# Editing a nanobody against a DUF4298 domain-containing protein

The nanobody covers a mostly helical surface of a DUF4298 domain-containing protein from Ignavibacteriota, where acidic side chains lie among aromatic rings and leucines.

Target sequence: MKDELSNEEWQKIRKIIFNLFDLTWEYAELSAKNSSENLPDSKPQRYDNEPFSNYNQRMLDWDKTKSETYSKSFSESKSKSFNMVKELEEYLQKLGMPDK

Starting nanobody: EVQLVESGGGLVQAGGSLRLSCAASGRTFGTPAMGWFRQAPGKERTFVARITWLGLVIYYADSVKGRFTISRDNAKNTVYLQMNSLKPEDTAIYYCAALKAYLDGSITLYWGQGTQVTVSS

This is the structural model for those sequences.
Amino acid sequence: MKDELSNEEWQKIRKIIFNLFDLTWEYAELSAKNSSENLPDSKPQRYDNEPFSNYNQRMLDWDKTKSETYSKSFSESKSKSFNMVKELEEYLQKLGMPDK
Amino acid sequence: EVQLVESGGGLVQAGGSLRLSCAASGRTFGTPAMGWFRQAPGKERTFVARITWLGLVIYYADSVKGRFTISRDNAKNTVYLQMNSLKPEDTAIYYCAALKAYLDGSITLYWGQGTQVTVSS
Repeated sequence: MKDELSNEEWQKIRKIIFNLFDLTWEYAELSAKNSSENLPDSKPQRYDNEPFSNYNQRMLDWDKTKSETYSKSFSESKSKSFNMVKELEEYLQKLGMPDK
Repeated sequence: EVQLVESGGGLVQAGGSLRLSCAASGRTFGTPAMGWFRQAPGKERTFVARITWLGLVIYYADSVKGRFTISRDNAKNTVYLQMNSLKPEDTAIYYCAALKAYLDGSITLYWGQGTQVTVSS
């Protein structure tokens, strides 16, 4: 098998691997966006006669939760996808794919 | 490894529009996100907009949302920033950035040279 593949054919396979990596990144970002935009609590609105300091604290807490939800979801998806693509590339190099 | 060349900056009156371009060359595969940052005089560089490879995820800074549009043409390896309803506060050097991700888990940000945008009142 490897003796039959040209360097040009290996480079096409390498490009496919990087496109797959970019796609898995996109999926991770999309999943994280969806999670952070569908929080159980809605964005705070200021109540009548609410002190501005209380409203600001509720906004800060909500912003923090949104950011943390995004980061957690993205990190979980990215770690899984990276390992799978890395294992595929290492196996193909064992079969004869050039380093570059 | 990735070279970014920005164009489209200039002087424009408030309320006007400007379109920035950022052409990427070199090893452009493995760049899952690209975007724009800006730096006003005496300030730190701040985020403006970013877009993923297929454009399914787009983010804007609150200060530009609804006025600026980021887009990407992968056939030309180019990212655009359409800036409408420009304000003097938008005056800055605008930098294109590309996130280069490697399979060992490392990431690198590549930056363009910057293009000056000046909005007069």

Numbering is sequential along each chain and follows no antibody scheme. The binder's CDR1 lies over target Phe18, Asp22 and Trp25, CDR2 surrounds target Glu26 and reaches Glu29, and CDR3 rests against target Phe21 and Trp25. Every structure and outcome here is a computed prediction, not a laboratory measurement.

Each design is built from the reference, the best sequence so far, and compared with it. Edits carry forward only when a design becomes the new reference.

## Design 1: P32T and G55L

With P32T and G55L, the nanobody is predicted to bind worse. In the reference, binder Pro32 rests on target Asp22 and Trp25, and the Gly55 backbone hydrogen-bonds to target Glu26. The variant has no reliable pose. Proline and glycine both have unusual backbone preferences, so either replacement could distort its loop.

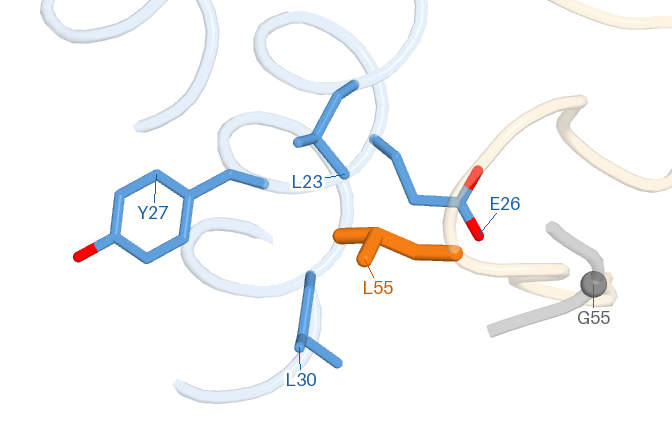
G55L is overlaid on the reference pose near target Leu23, Glu26 and Leu30, with the old side chain gray, the new one orange and target residues blue. Here and below, any dashes link polar atoms that lie close in one sampled model; the text counts only contacts that most of the models share.

## Design 2: G30S and Y59D

The pair G30S and Y59D is predicted to be neutral. Binder Ser30 hydrogen-bonds to target Asp22, as the glycine backbone does, and adds packing against Phe21. Binder Asp59 gives up the tyrosine's packing on target Lys33 and Tyr70, while binder Phe29 leaves target Phe18. Gains and losses may cancel, and the reference stays.

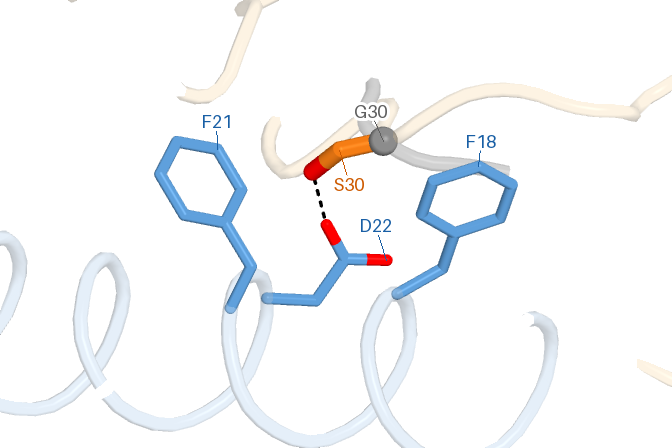
G30S is shown beside target Phe18, Phe21 and Asp22.

## Design 3: R50N and G55E

Predicted affinity decreases sharply with R50N and G55E. Binder Arg50 normally forms a salt bridge with target Glu29 and a hydrogen bond with Tyr70. Asparagine is shorter and uncharged, and binder Glu55 would bring negative charge near target Glu26. Either could explain why no convincing complex emerges.

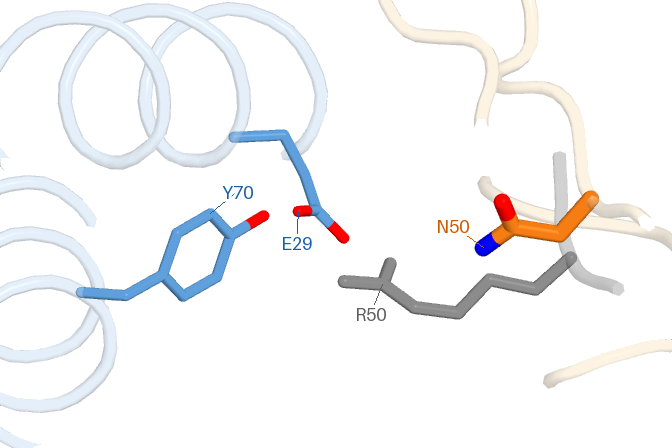
R50N is shown with target Glu29 and Tyr70.

## Design 4: P32D and L54V

Combining P32D with L54V is expected to hurt. In the reference, binder Leu54 lies against target Leu23 and Glu26, and its backbone bonds to the latter. The new placement is uncertain, but valine has less reach, and binder Asp32 may be repelled by target Asp22.

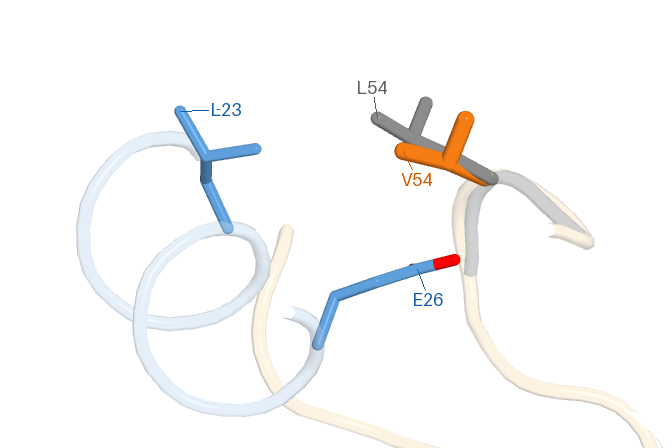
L54V is overlaid on the reference pose beside target Leu23 and Glu26.

## Design 5: W53G and A101P

The design carrying W53G and A101P is expected to be a weaker binder. Binder Gly53 retains the backbone bond to target Glu26 but loses the tryptophan's packing on Asn19, Asp22 and Leu23. Binder Pro101 keeps target Phe21 and trades Trp25 for Phe82. Elsewhere, binder Gly55 loses its bond to Glu26. New contacts, including a salt bridge from binder Lys100 to target Asp22, apparently fail to compensate.

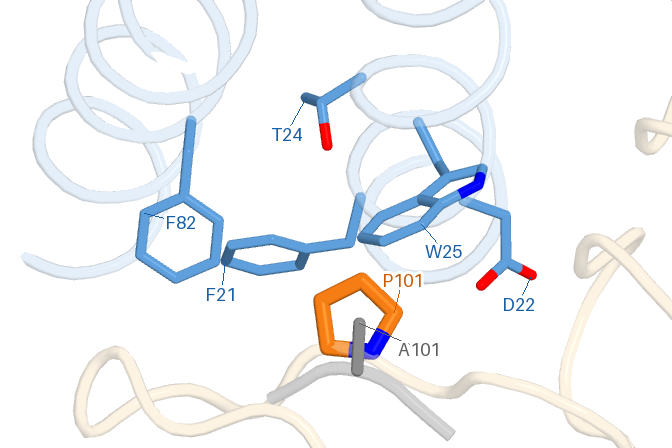
A101P is shown among target Phe21, Trp25 and Phe82.

## Design 6: T31E and I58Q

Predicted affinity holds about level with T31E and I58Q. Both original residues only graze the target. Binder Glu31 gains a backbone hydrogen bond to target Asp22, and binder Arg27 gains a salt bridge to the same residue, while Gln58 makes no lasting contact. These polar additions may be worth little more than the water they displace, and neither edit is kept.

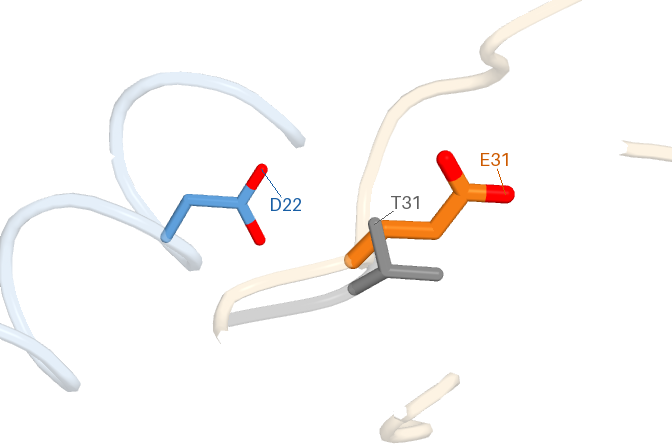
T31E is shown next to target Asp22.

## Design 7: G30R and R50I

Together, G30R and R50I are predicted to be strongly deleterious. The nanobody cannot be placed with confidence. Isoleucine cannot reproduce the bonds from binder Arg50 to target Glu29 and Tyr70, and an arginine replacing binder Gly30, near target Asp22, seems no substitute. The location of the charge probably matters.

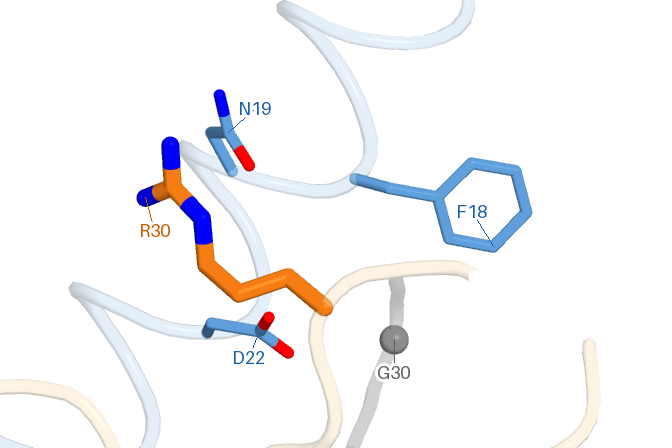
G30R is overlaid on the reference pose near target Phe18, Asn19 and Asp22.

## Design 8: G30T and W53A

With G30T and W53A, predicted affinity decreases. Binder Thr30 packs against target Phe18 and Phe21, but Ala53 keeps only the backbone bond to target Glu26. Binder Pro32 and Leu99 also lose target Trp25, although CDR2 picks up other contacts. As in design 5, a small residue appears unable to replace the broad tryptophan ring.

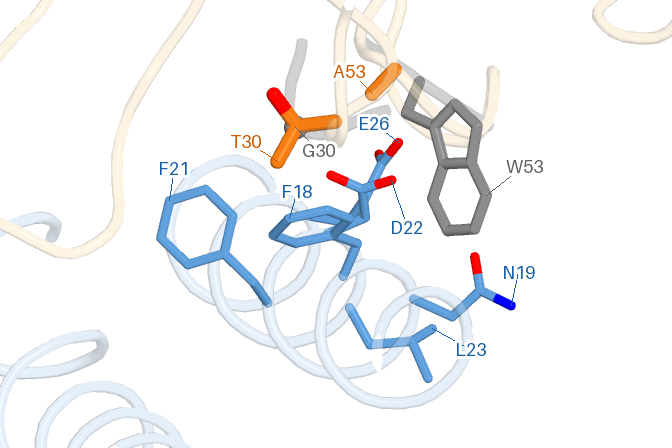
W53A and G30T are shown with target Phe18, Asn19, Phe21, Asp22, Leu23 and Glu26.

## Design 9: F29L and A101Q

The nanobody with F29L and A101Q is predicted to bind better. Binder Leu29 preserves the contact with target Phe18. Where Ala101 simply rests on target Phe21 and Trp25, glutamine hydrogen-bonds to Lys78 and the Phe21 backbone and lies against Phe82. Binder Leu103 loses target Val85 but gains a backbone bond to Lys86.

Glutamine's reach and polar tip plausibly explain the gain, though neither edit is tested alone. This design becomes the reference.

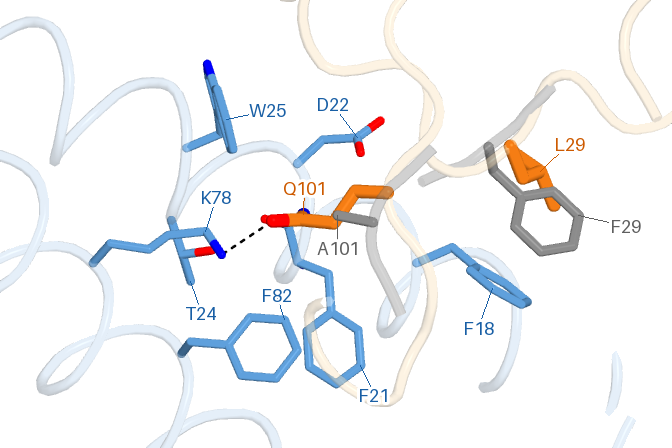
A101Q and F29L are shown with target Phe18, Phe21, Trp25, Lys78 and Phe82.

## Design 10: R50G and L54Q

Adding R50G and L54Q to the new reference is expected to hurt badly. No dependable pose results. Glycine removes the side chain that pairs with target Glu29, and glutamine puts a polar group where binder Leu54 meets target Leu23, so both may contribute.

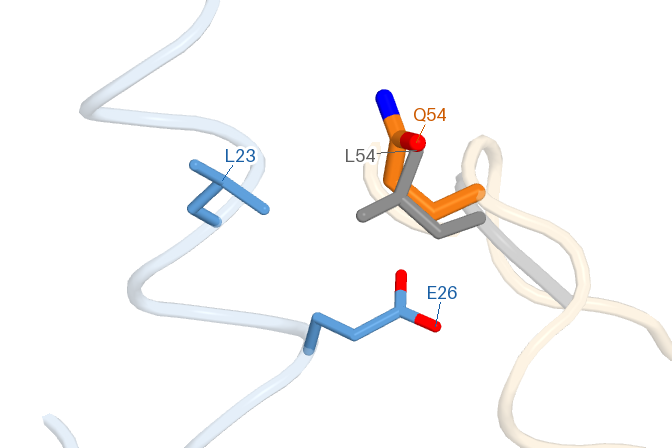
L54Q is overlaid on the reference pose beside target Leu23 and Glu26.

## Design 11: R50P and D104E

With R50P and D104E, the design is expected to be a much weaker binder. Its position on the target is unresolved. Binder Asp104 only brushes target Phe82, and glutamate retains its charge. The likelier cause is proline, which removes the salt bridge to target Glu29 and may strain the binder's backbone.

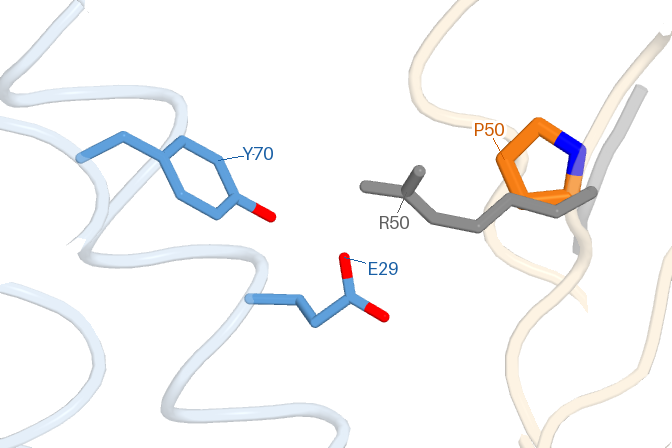
R50P is overlaid on the reference pose near target Glu29 and Tyr70.

## Design 12: L56I and L99N

Predicted affinity decreases steeply with L56I and L99N. Yet binder Ile56 keeps the backbone bond and packing at target Glu26 and adds Leu30, while Asn99 still touches target Trp25. The contacts do not explain the drop. One possibility is that a polar amide suits the tryptophan ring less well than leucine does.

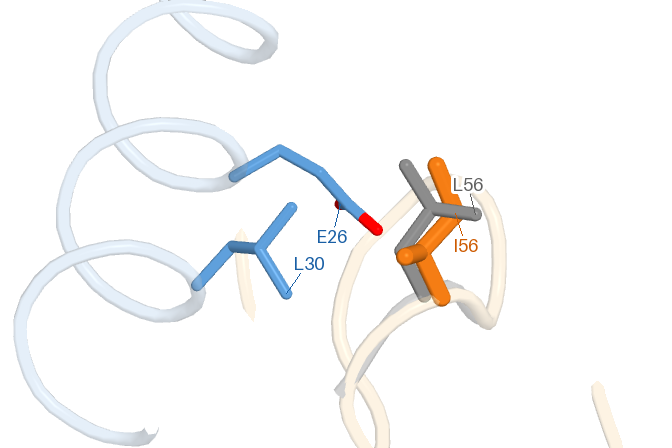
L56I is shown with target Glu26 and Leu30.

## Design 13: R27H and L54P

The combination of R27H and L54P is predicted to be highly deleterious. No trustworthy arrangement emerges. Binder Arg27 has no stable target contact in the reference, so suspicion falls on position 54. Proline lacks a backbone NH and cannot donate a hydrogen bond to target Glu26.

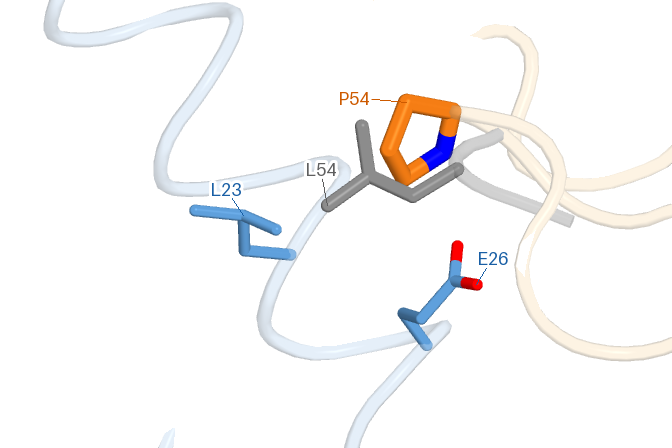
L54P is overlaid on the reference pose next to target Leu23 and Glu26.

## Design 14: R50T and L99R

With R50T and L99R, the nanobody is predicted to bind far worse. Its pose is too uncertain to read. Threonine cannot form the salt bridge to target Glu29, and binder Arg99 puts a charge where leucine covers target Trp25. Again, an arginine elsewhere does not appear to replace Arg50.

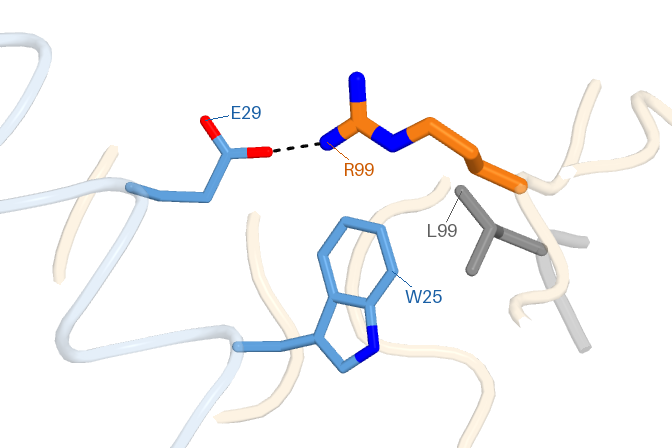
L99R is shown with target Trp25 and Glu29.

## Design 15: T52N and Q101L

The edits T52N and Q101L are expected to hurt. At binder position 52, the hydrogen bond shifts from target Glu26 to Glu29. Binder Leu101 packs against target Phe21 and Phe82 but lacks glutamine's hydrogen bonds, and binder Leu103 loses its bond to target Lys86. This fits a useful role for the glutamine amide, although the CDR2 rearrangement may share responsibility.

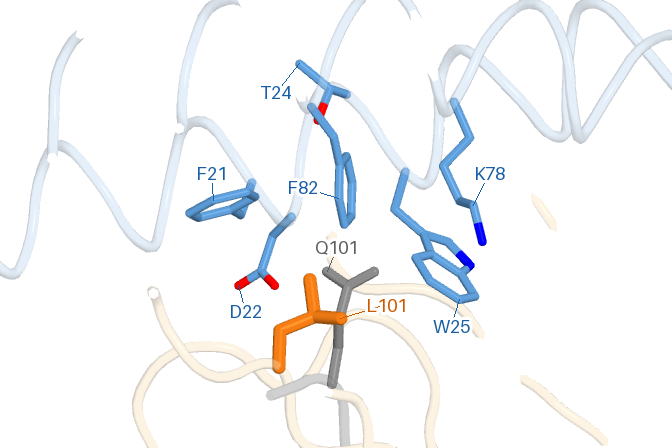
Q101L is shown among target Phe21, Lys78 and Phe82.

## Design 16: P32N and L54I

Predicted affinity decreases greatly with P32N and L54I. The complex has no well-defined geometry. Asparagine removes the proline ring that sits on target Asp22 and Trp25. Isoleucine stays hydrophobic, but it branches closer to the backbone and may crowd the loop around target Glu26.

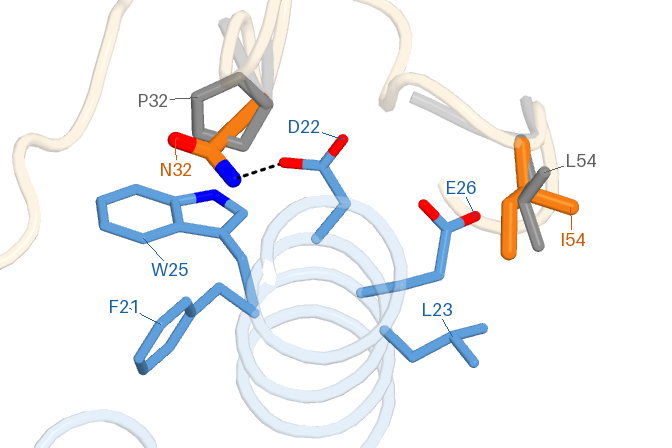
L54I and P32N are shown with target Asp22, Leu23, Trp25 and Glu26.

## Design 17: G30S and L54Y

The design with G30S and L54Y is expected to be a far weaker binder. It finds no reliable placement. Binder Gly30 only skims target Asp22 in this reference, and G30S is tolerated in design 2, albeit in another background. Tyrosine is therefore the likelier problem, perhaps too bulky beside target Leu23 and Glu26.

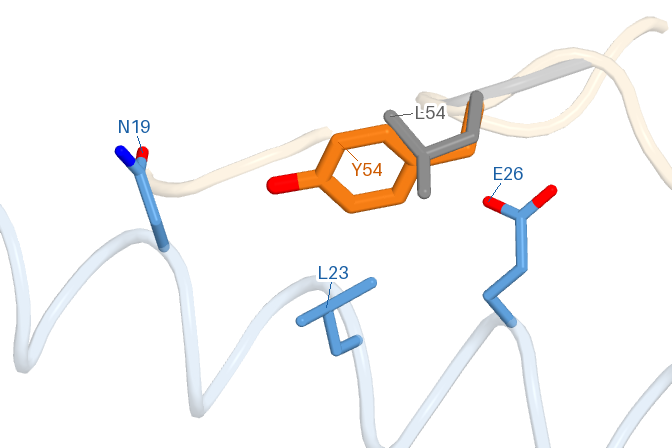
L54Y is overlaid on the reference pose near target Asn19, Leu23 and Glu26.

## Design 18: T31I and L109I

Together, T31I and L109I are predicted to be beneficial. Binder Ile31, like threonine, hardly reaches target Asp22, and position 109 has no persistent target contact before or after. Binder Gln101 even loses its bond to the target Phe21 backbone, so the contacts leave the gain unexplained. Both edits join the reference.

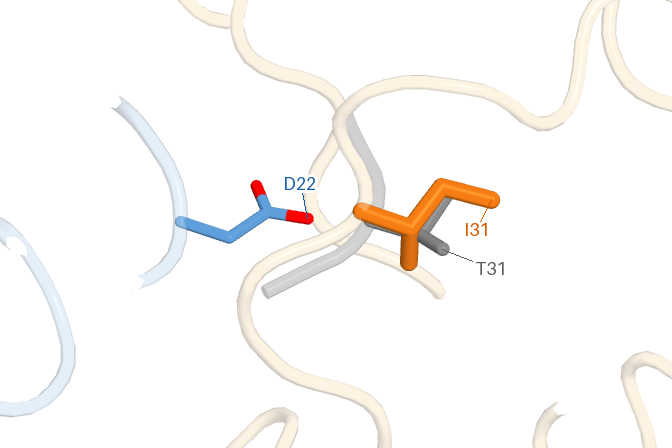
T31I is shown beside target Asp22.

## The resulting nanobody: F29L, T31I, A101Q and L109I

Design 18 is the best overall. It is predicted to bind far better than the starting nanobody, with moderate confidence in the modelled interface.

Final sequence: EVQLVESGGGLVQAGGSLRLSCAASGRTLGIPAMGWFRQAPGKERTFVARITWLGLVIYYADSVKGRFTISRDNAKNTVYLQMNSLKPEDTAIYYCAALKQYLDGSITIYWGQGTQVTVSS

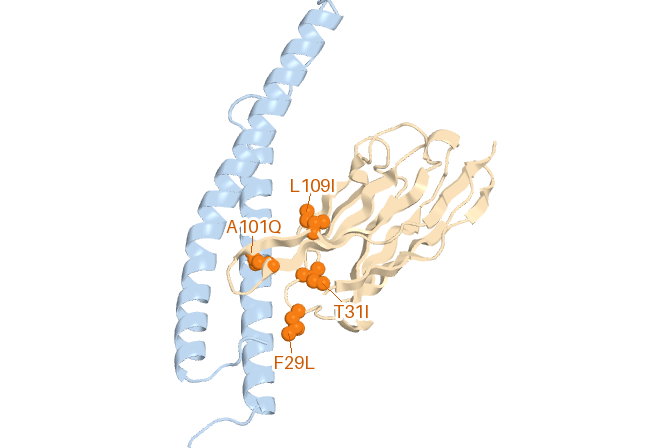
The whole complex is shown with the target pale blue, the binder pale orange and the side chains from F29L, T31I, A101Q and L109I as orange spheres.

## What this target wants from a binder

Because every design changes two residues, preferences at single positions are inferences. The predictions favor a CDR2 that fits the target's acidic stretch. Binder Arg50 supplies a long, positive side chain for target Glu29 and Tyr70, while binder Thr52 and the backbone of residues 53 to 56 hydrogen-bond to target Glu26. A large aromatic at binder position 53 and leucine at 54 cover target Leu23 and its neighbors.

Around target Trp25, the predictions favor nonpolar packing from binder Pro32 and Leu99, joined by Ile107 in the final model. At binder position 101 they favor glutamine, which can bond to target Lys78 while lying against Phe82, with binder Leu103 covering target Phe18 and Phe21. Binder positions 29, 30, 31, 58, 59 and 109 appear to accept at least some change.

The predictions argue against replacing binder Arg50, Leu54 or Pro32, since every such design loses a reliable pose, even with a similar hydrophobic residue at 54. They also disfavor shrinking Trp53, putting a large side chain on Gly55, or making Leu99 polar or charged. Extra contacts elsewhere do not appear to make up for disturbing this core.